Interviewer: What is the target?

Designer: A bAvd-like domain-containing protein from Planctomycetota, possibly just one domain of it. The site is mostly helical and mixes hydrophobic side chains with charged ones, many of them acidic.

Interviewer: The target sequence is: MAKPTDPPVVLIKWYDFTKWLLDRVDGFPKNQRFIFGQRLTDHALDILELLVEAAYSRRKSDLLATANRKIEMLRWLLRLAQERNLLSGKQYEFSCRGVTECGRMVGGWWKQSSSKESVGDAPPQTSV

The binder is a nanobody, numbered sequentially rather than by an antibody scheme, and starts as: EVQLVESGGGLVQAGGSLRLSCVASGISLEGTYNAWYRQPPGNERDWVATILGKATRYADSVKGRFTVSRDNAKNTLYLQMNSLEPEDTATYYCWDLPSQIWGQGTLVTVSS

Backbone model:
């Protein structure tokens, strides 16, 4: 049985961002939800699942690299959503700050895990 | 006190069905990321299913046979398991992301 620990900060932040994004996609016009909205939500959920798995895996490097690549793609999709008027300018700016902050955390976690791959524990947890 | 308590496990014949329940106390499951995992005897814990909002996702091995759902009024997560196979034999755990809490597990044994 895994013991209770505080979740990594980036996991909670990405969880909160994902909830925000799901709420935005629910507001898209119906014809945009099935194609474009689904792409956004699938990326956000895929990233969340990768981060959850990385928290419990000894071999975190590949999981975090994949999460980082999906974060990069999500940035492009969010920009496209703003250009198609699916997100307001304020919503897009909020999304950029959230993705950038989480991207830095994932990148740092990945760098730490790559240099110590044989020590597979959860990343250092930090309070903000 | 935050707790997740699984129930509904037991012995069932192959091809049968079971519904697992996970009752939360001390936290609300509404709108959170919740998952079912299982640990077959002598093996690592495997992901089974996830629910967040309207989104549900399933491991390939259970897709089409298992359904995750949540009853917010009862603060309960469910796993409906149909067409059970001996390979589904495991201890099943529920998990809540914000609290990082696991349940104690409920054993499911599928006999051939």
């Amino acid at each position: 049985m895994a013991k209770p620990t505080d979740p990594p900060v980036v996991l909670i932040k990405w969880y909160d961002f994902t909830k925000w994004l799901l709420d935005r996609v629910d507001g898209f016009p119906k014809n945009q939800r099935f194609i474009f909205g689904q792409r956004l939500t699938d990326h956000a959920l895929d990233i969340l699942e990768l981060l959850v798995e990385a928290a419990y895996s000894r071999r975190k490097s590949d999981l975090l690299a994949t999460a980082n690549r999906k974060i990069e793609m999500l940035r492009w999709l969010l920009r496209l959503a703003q250009e198609r008027n699916l997100l307001s300018g304020k919503q897009y700016e909020f999304s950029c700050r959230g993705v950038t902050e989480c991207g830095r955390m994932v990148g740092g976690w990945w760098k730490q895990s790559s240099s110590k791959e044989s020590v597979g524990d959860a990343p250092p947890q930090t309070s903000v | 006190e935050v707790q997740l308590v699984e129930s509904g496990g037991g012995l069932v014949q192959a091809g049968g069905s079971l519904r697992l329940s996970c009752v939360a106390s001390g936290i609300s499951l509404e709108g959170t990321y919740n998952a079912w995992y299982r640990q077959p005897p002598g093996n690592e814990r495997d992901w089974v299913a996830t629910i967040l909002g309207k989104a549900t996702r399933y491991a390939d091995s259970v897709k089409g046979r298992f359904t995750v759902s949540r009853d917010n009024a009862k603060n309960t997560l469910y796993l409906q398991m149909n067409s059970l196979e001996p390979e589904d034999t495991a201890t099943y755990y529920c998990w809540d992301l914000p609290s990082q809490i696991w349940g104690q597990g409920t054993l499911v044994t599928v006999s051939s």

How do they meet?

Designer: All structures and binding effects here are computed, not measured in a laboratory. The binder's Tyr33 and Leu97 lie against the target's Tyr15 and Leu48, while its Trp95 and Trp102 meet Tyr56. In CDR2, Leu52 touches the target's Leu22, and Arg57 forms salt bridges with its Asp42, Asp46 and Glu49. Each step is compared with the baseline, the best design so far.

Interviewer: Take L97M, in CDR3. Does predicted binding drop?

Designer: Yes, it drops. Leucine nestles against the target's Leu11, Tyr15 and Leu48, but with methionine the binder cannot be placed reliably. Both are hydrophobic, so leucine's compact, branched shape may be what matters.

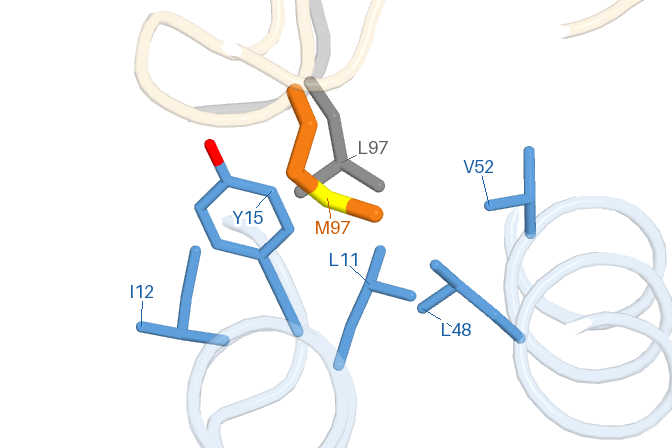
L97M beside the target's Leu11, Tyr15 and Leu48, with the old side chain gray, the new one orange and target residues blue. Each close-up shows one of several predicted models, with close polar atoms joined by dashes; the text counts only contacts that most of the models share.

Interviewer: Does R57D, in CDR2, enhance predicted affinity over the baseline?

Designer: No, it is diminished. Arginine pairs with the target's Asp42, Asp46 and Glu49, whereas aspartate leaves the binding arrangement uncertain. That acidic cluster presumably repels another negative charge.

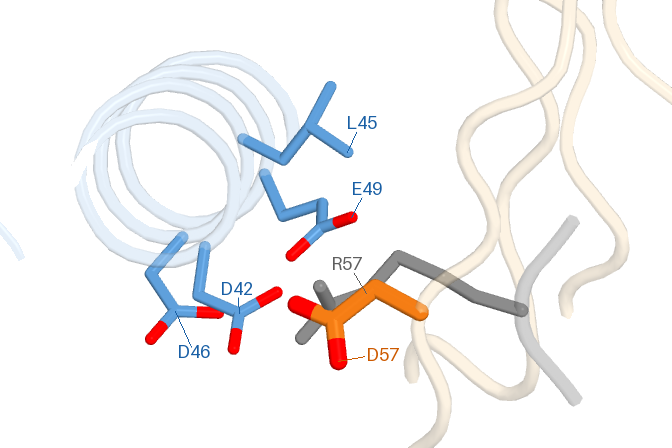
R57D with the target's Asp42, Asp46 and Glu49.

Interviewer: Is K54Y, also in CDR2, expected to make a better binder?

Designer: Yes, it is. Lysine only grazes the target's Asp26. Tyrosine rests against Leu22 and Asp26 and hydrogen-bonds to the Leu22 backbone, so a ring with a polar tip seems to suit this mixed surface. K54Y joins the baseline.

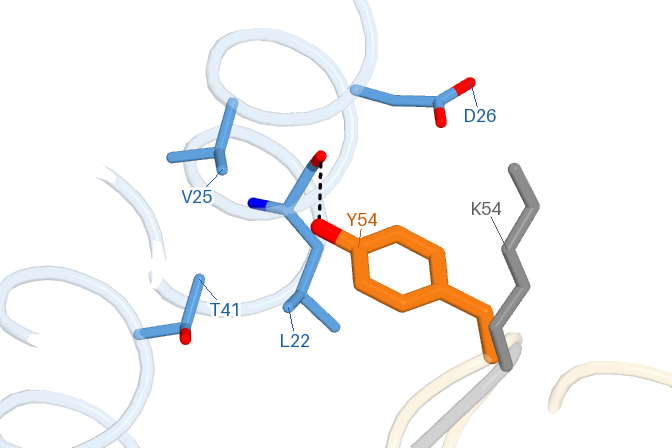
K54Y with the target's Leu22 and Asp26.

Interviewer: How does L97W change affinity?

Designer: It is predicted to lower it sharply. Leucine's fit against the target's Tyr15 and neighboring leucines gives way to an unreliable placement. Tryptophan's double ring is probably too bulky.

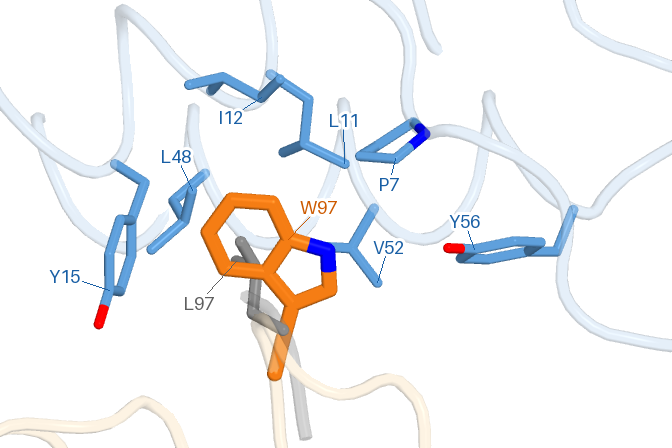
L97W among the target's Leu11, Tyr15, Leu48 and Val52.

Interviewer: With L97F, does modelled binding fall?

Designer: Yes, steeply, and again no trustworthy complex emerges. With methionine and both aromatics faring worse, I infer that this hydrophobic patch selects for shape as well as greasiness. Leu97 stays.

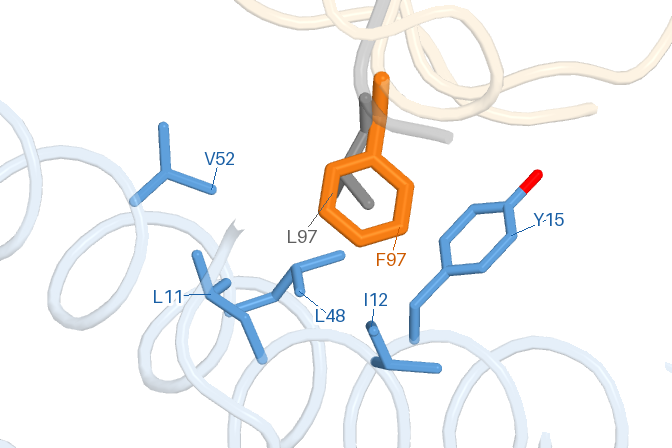
L97F near the target's Leu11, Tyr15 and Leu48.

Interviewer: Does P98K, next along CDR3, improve computed affinity?

Designer: No, it weakens it. Proline leans on the target's Tyr15, while lysine finds no lasting partner. Losing proline's rigidity may also loosen the loop.

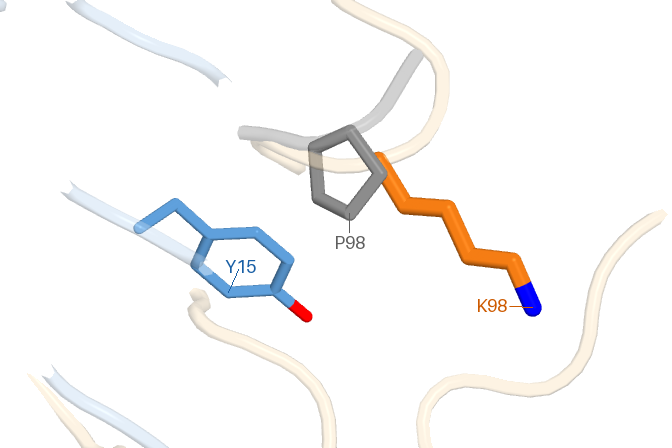
P98K beside the target's Tyr15.

Interviewer: Does Y54R make a better binder in the predictions?

Designer: No, a worse one. Arginine gains a salt bridge to the target's Asp26, but gives up tyrosine's packing and backbone hydrogen bond at Leu22. It also approaches the target's positive Arg33. Those costs apparently outweigh the bridge, consistent with tyrosine also beating lysine here.

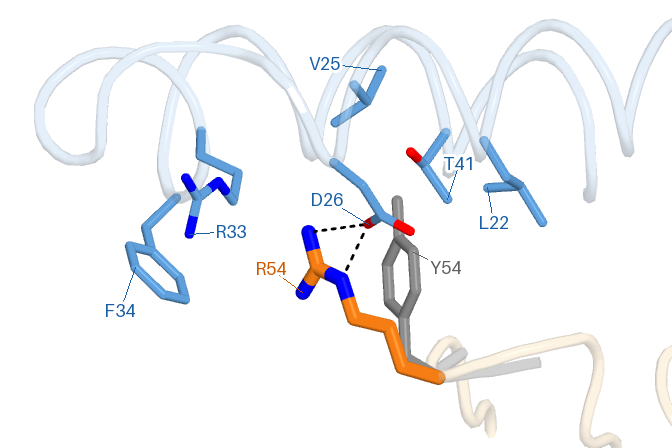
Y54R with the target's Leu22, Asp26 and Arg33.

Interviewer: What does S99W, in CDR3, do to affinity?

Designer: It is expected to lower it. Neither serine nor tryptophan keeps in touch with the target, so the contacts don't explain the loss.

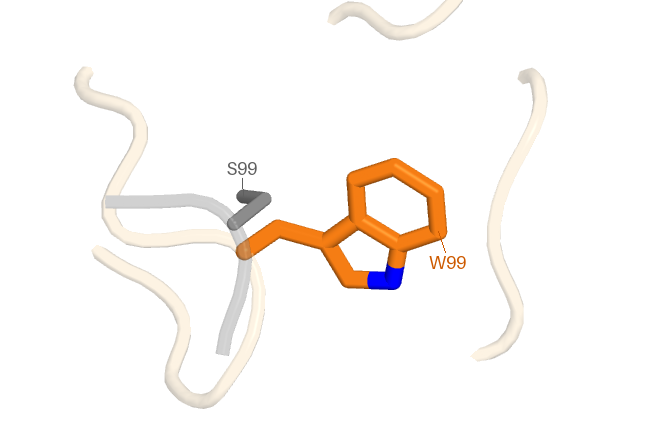
S99W, with no target residue near enough to be drawn.

Interviewer: Consider G53R, in CDR2. Does predicted binding drop?

Designer: No, it climbs. Glycine makes no consistent contact, whereas arginine lies along the target's Lys19 and Leu22 and forms a salt bridge with Asp23. Both its hydrocarbon stem and its charged tip seem useful. G53R is carried forward alongside K54Y.

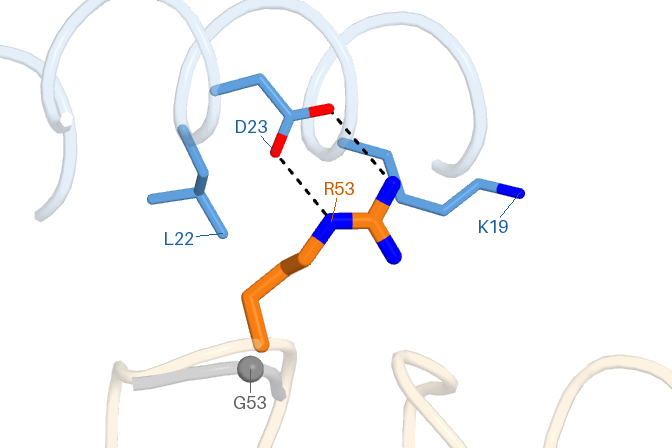
G53R with the target's Lys19, Leu22 and Asp23.

Interviewer: Does R57E show enhanced affinity in the modelling?

Designer: No, greatly diminished. In this baseline, arginine touches the target's Leu45 and bridges to Asp46 and Glu49. Glutamate yields no dependable placement. Like aspartate, it probably turns attraction into repulsion, despite its longer reach.

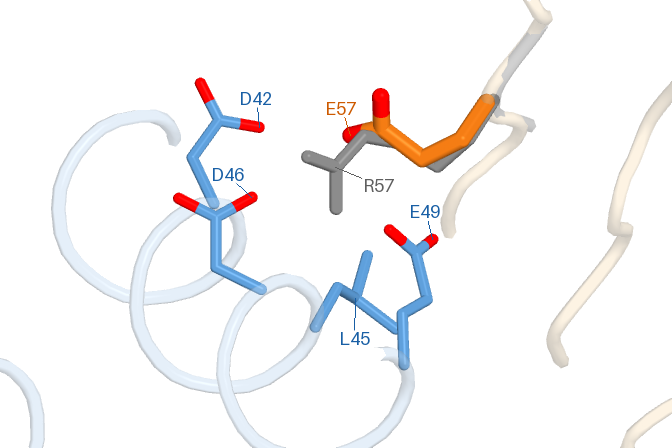
R57E, laid onto the earlier design's pose, with the target's Asp42, Leu45, Asp46 and Glu49.

Interviewer: Is Y33V, in CDR1, predicted to improve the binder?

Designer: No, it makes a much worse one. The binder's tyrosine lies against the target's Tyr15 and Leu48, and with valine the complex becomes uncertain. Valine is likely too short to fill the ring's space.

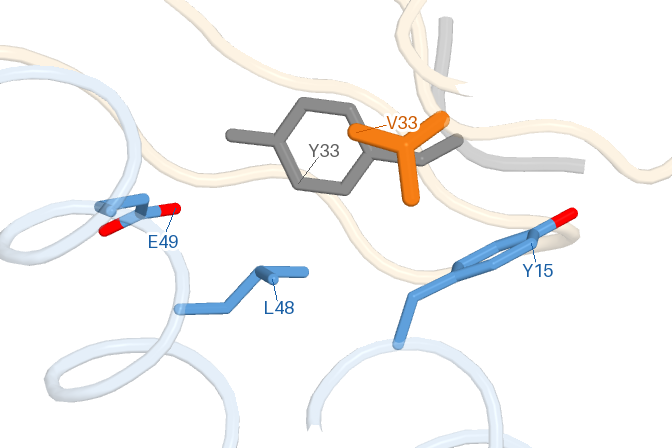
Y33V with the target's Tyr15 and Leu48.

Interviewer: How does R53E affect affinity?

Designer: The prediction is a large fall. Arginine's salt bridge and packing disappear, and glutamate puts a negative charge near the target's Asp23, a likely source of repulsion. The binder's Leu52 also loses the target's Thr18. Contacts gained by Leu97 with the target's Leu48, and by Trp102 with its Tyr56, evidently don't compensate.

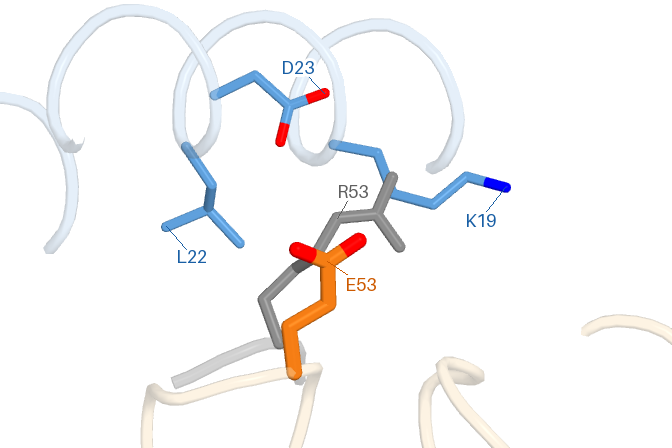
R53E near the target's Lys19, Leu22 and Asp23.

Interviewer: Take T32M, in CDR1. Does computed binding decline?

Designer: Yes, severely. Threonine only brushes the target's Tyr15. Methionine settles against it, and the binder's Tyr33 gains a backbone hydrogen bond to it. These contacts don't account for the result, and they caution against equating more contact with a better design.

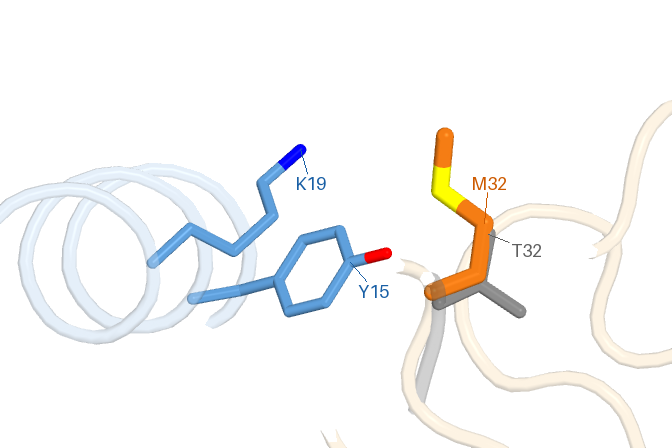
T32M beside the target's Tyr15 and Lys19.

Interviewer: Does R53D raise predicted affinity above the baseline?

Designer: No, it falls far below. Aspartate trades arginine's salt bridge for a negative charge beside the target's Asp23. The glutamate variant's shifts recur, and in addition the binder's Trp47 meets the target's Glu49 while Tyr54 stops resting on Asp26. Both acids faring so poorly points to charge as the problem.

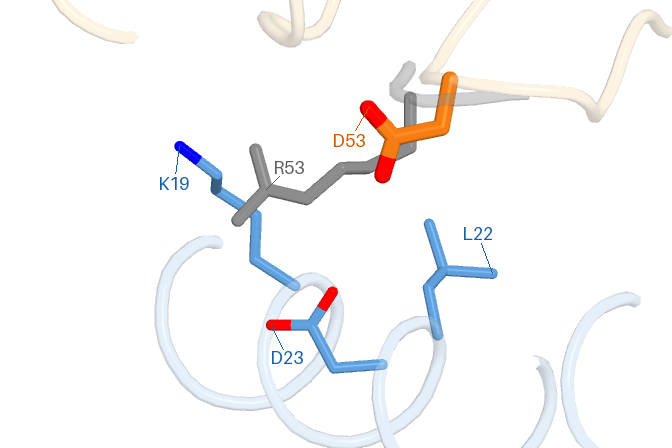
R53D near the target's Lys19, Leu22 and Asp23.

Interviewer: Should we expect a better binder from L52V, in CDR2?

Designer: No, a far worse one. Leucine now reaches the target's Thr18, Lys19, Leu22 and Leu45, and valine keeps only the leucines. The binder's Arg57 regains its bridge to Asp42, but the shorter side chain probably leaves this spot underfilled.

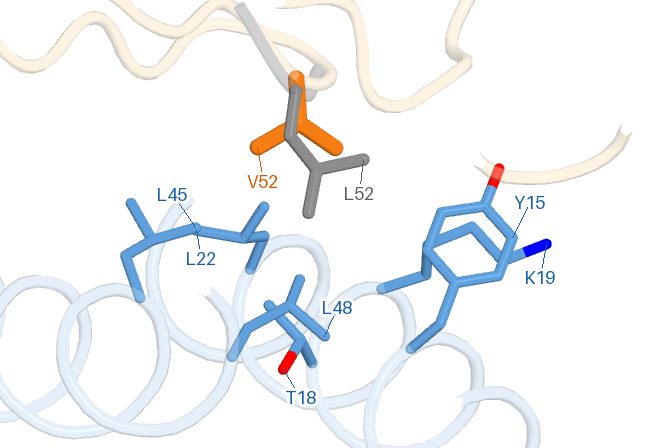
L52V with the target's Thr18, Lys19, Leu22 and Leu45.

Interviewer: How does A55L, in the same loop, change affinity?

Designer: It is predicted to raise it. Alanine hardly reaches the target's Leu45, while leucine sits against Leu22, plausibly burying more hydrophobic surface. The binder's Tyr54 leaves Leu22 and hydrogen-bonds to Asp26 instead, and Leu52 loses Thr18. Its Trp47 and Leu97 pick up the target's Glu49 and Leu48, respectively, so the benefit may be spread across the interface. A55L is kept.

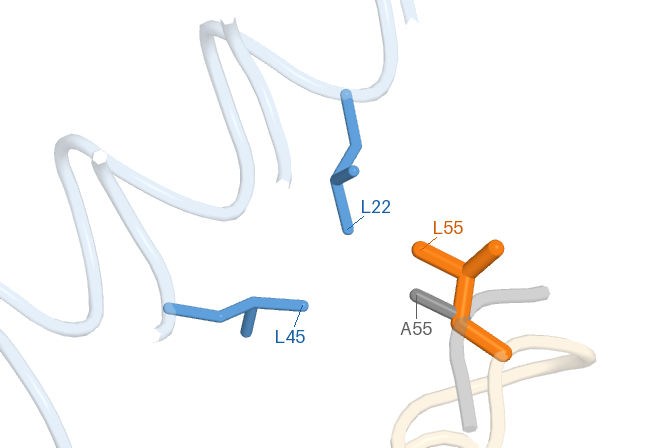
A55L with the target's Leu22 and Leu45.

Interviewer: Which design comes out best overall?

Designer: The one combining G53R, K54Y and A55L, all in CDR2. Its predicted binding is far better than the starting design's, with moderate confidence in the modelled interface.

Its sequence is: EVQLVESGGGLVQAGGSLRLSCVASGISLEGTYNAWYRQPPGNERDWVATILRYLTRYADSVKGRFTVSRDNAKNTLYLQMNSLEPEDTATYYCWDLPSQIWGQGTLVTVSS

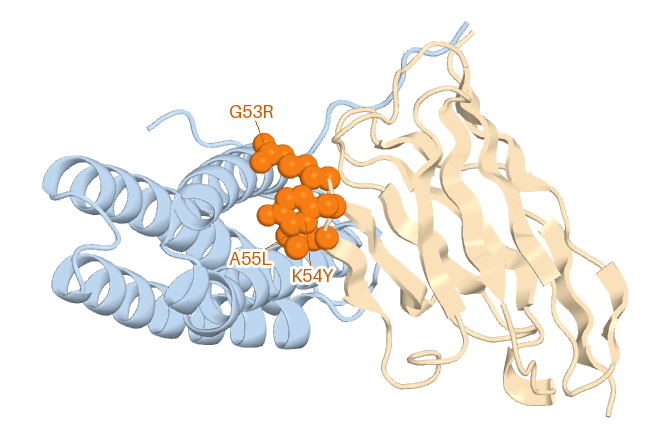
The whole final complex, with the target pale blue, the binder pale orange and the side chains that differ from the start as orange spheres.

Interviewer: What does this target want from a binder?

Designer: The predictions favor closely fitted side chains around the target's Tyr15 and Leu48: the binder's aromatic Tyr33, branched Leu97 and rigid Pro98. Its Trp95 and Trp102 cover the target's Tyr56, though no step tests them.

In CDR2, they favor leucines at 52 and 55 against the target's Leu22, and tyrosine at 54 beside Asp26. Arginine suits 53, facing Asp23, and 57, facing Asp46 and Glu49.

They argue against acids at 53 or 57, positive charge at 54, lysine at 98, shrinking 33 or 52 to valine, and methionine or large rings at 97. Extra bulk at 32 or 99 also fares poorly, for reasons the contacts leave unclear.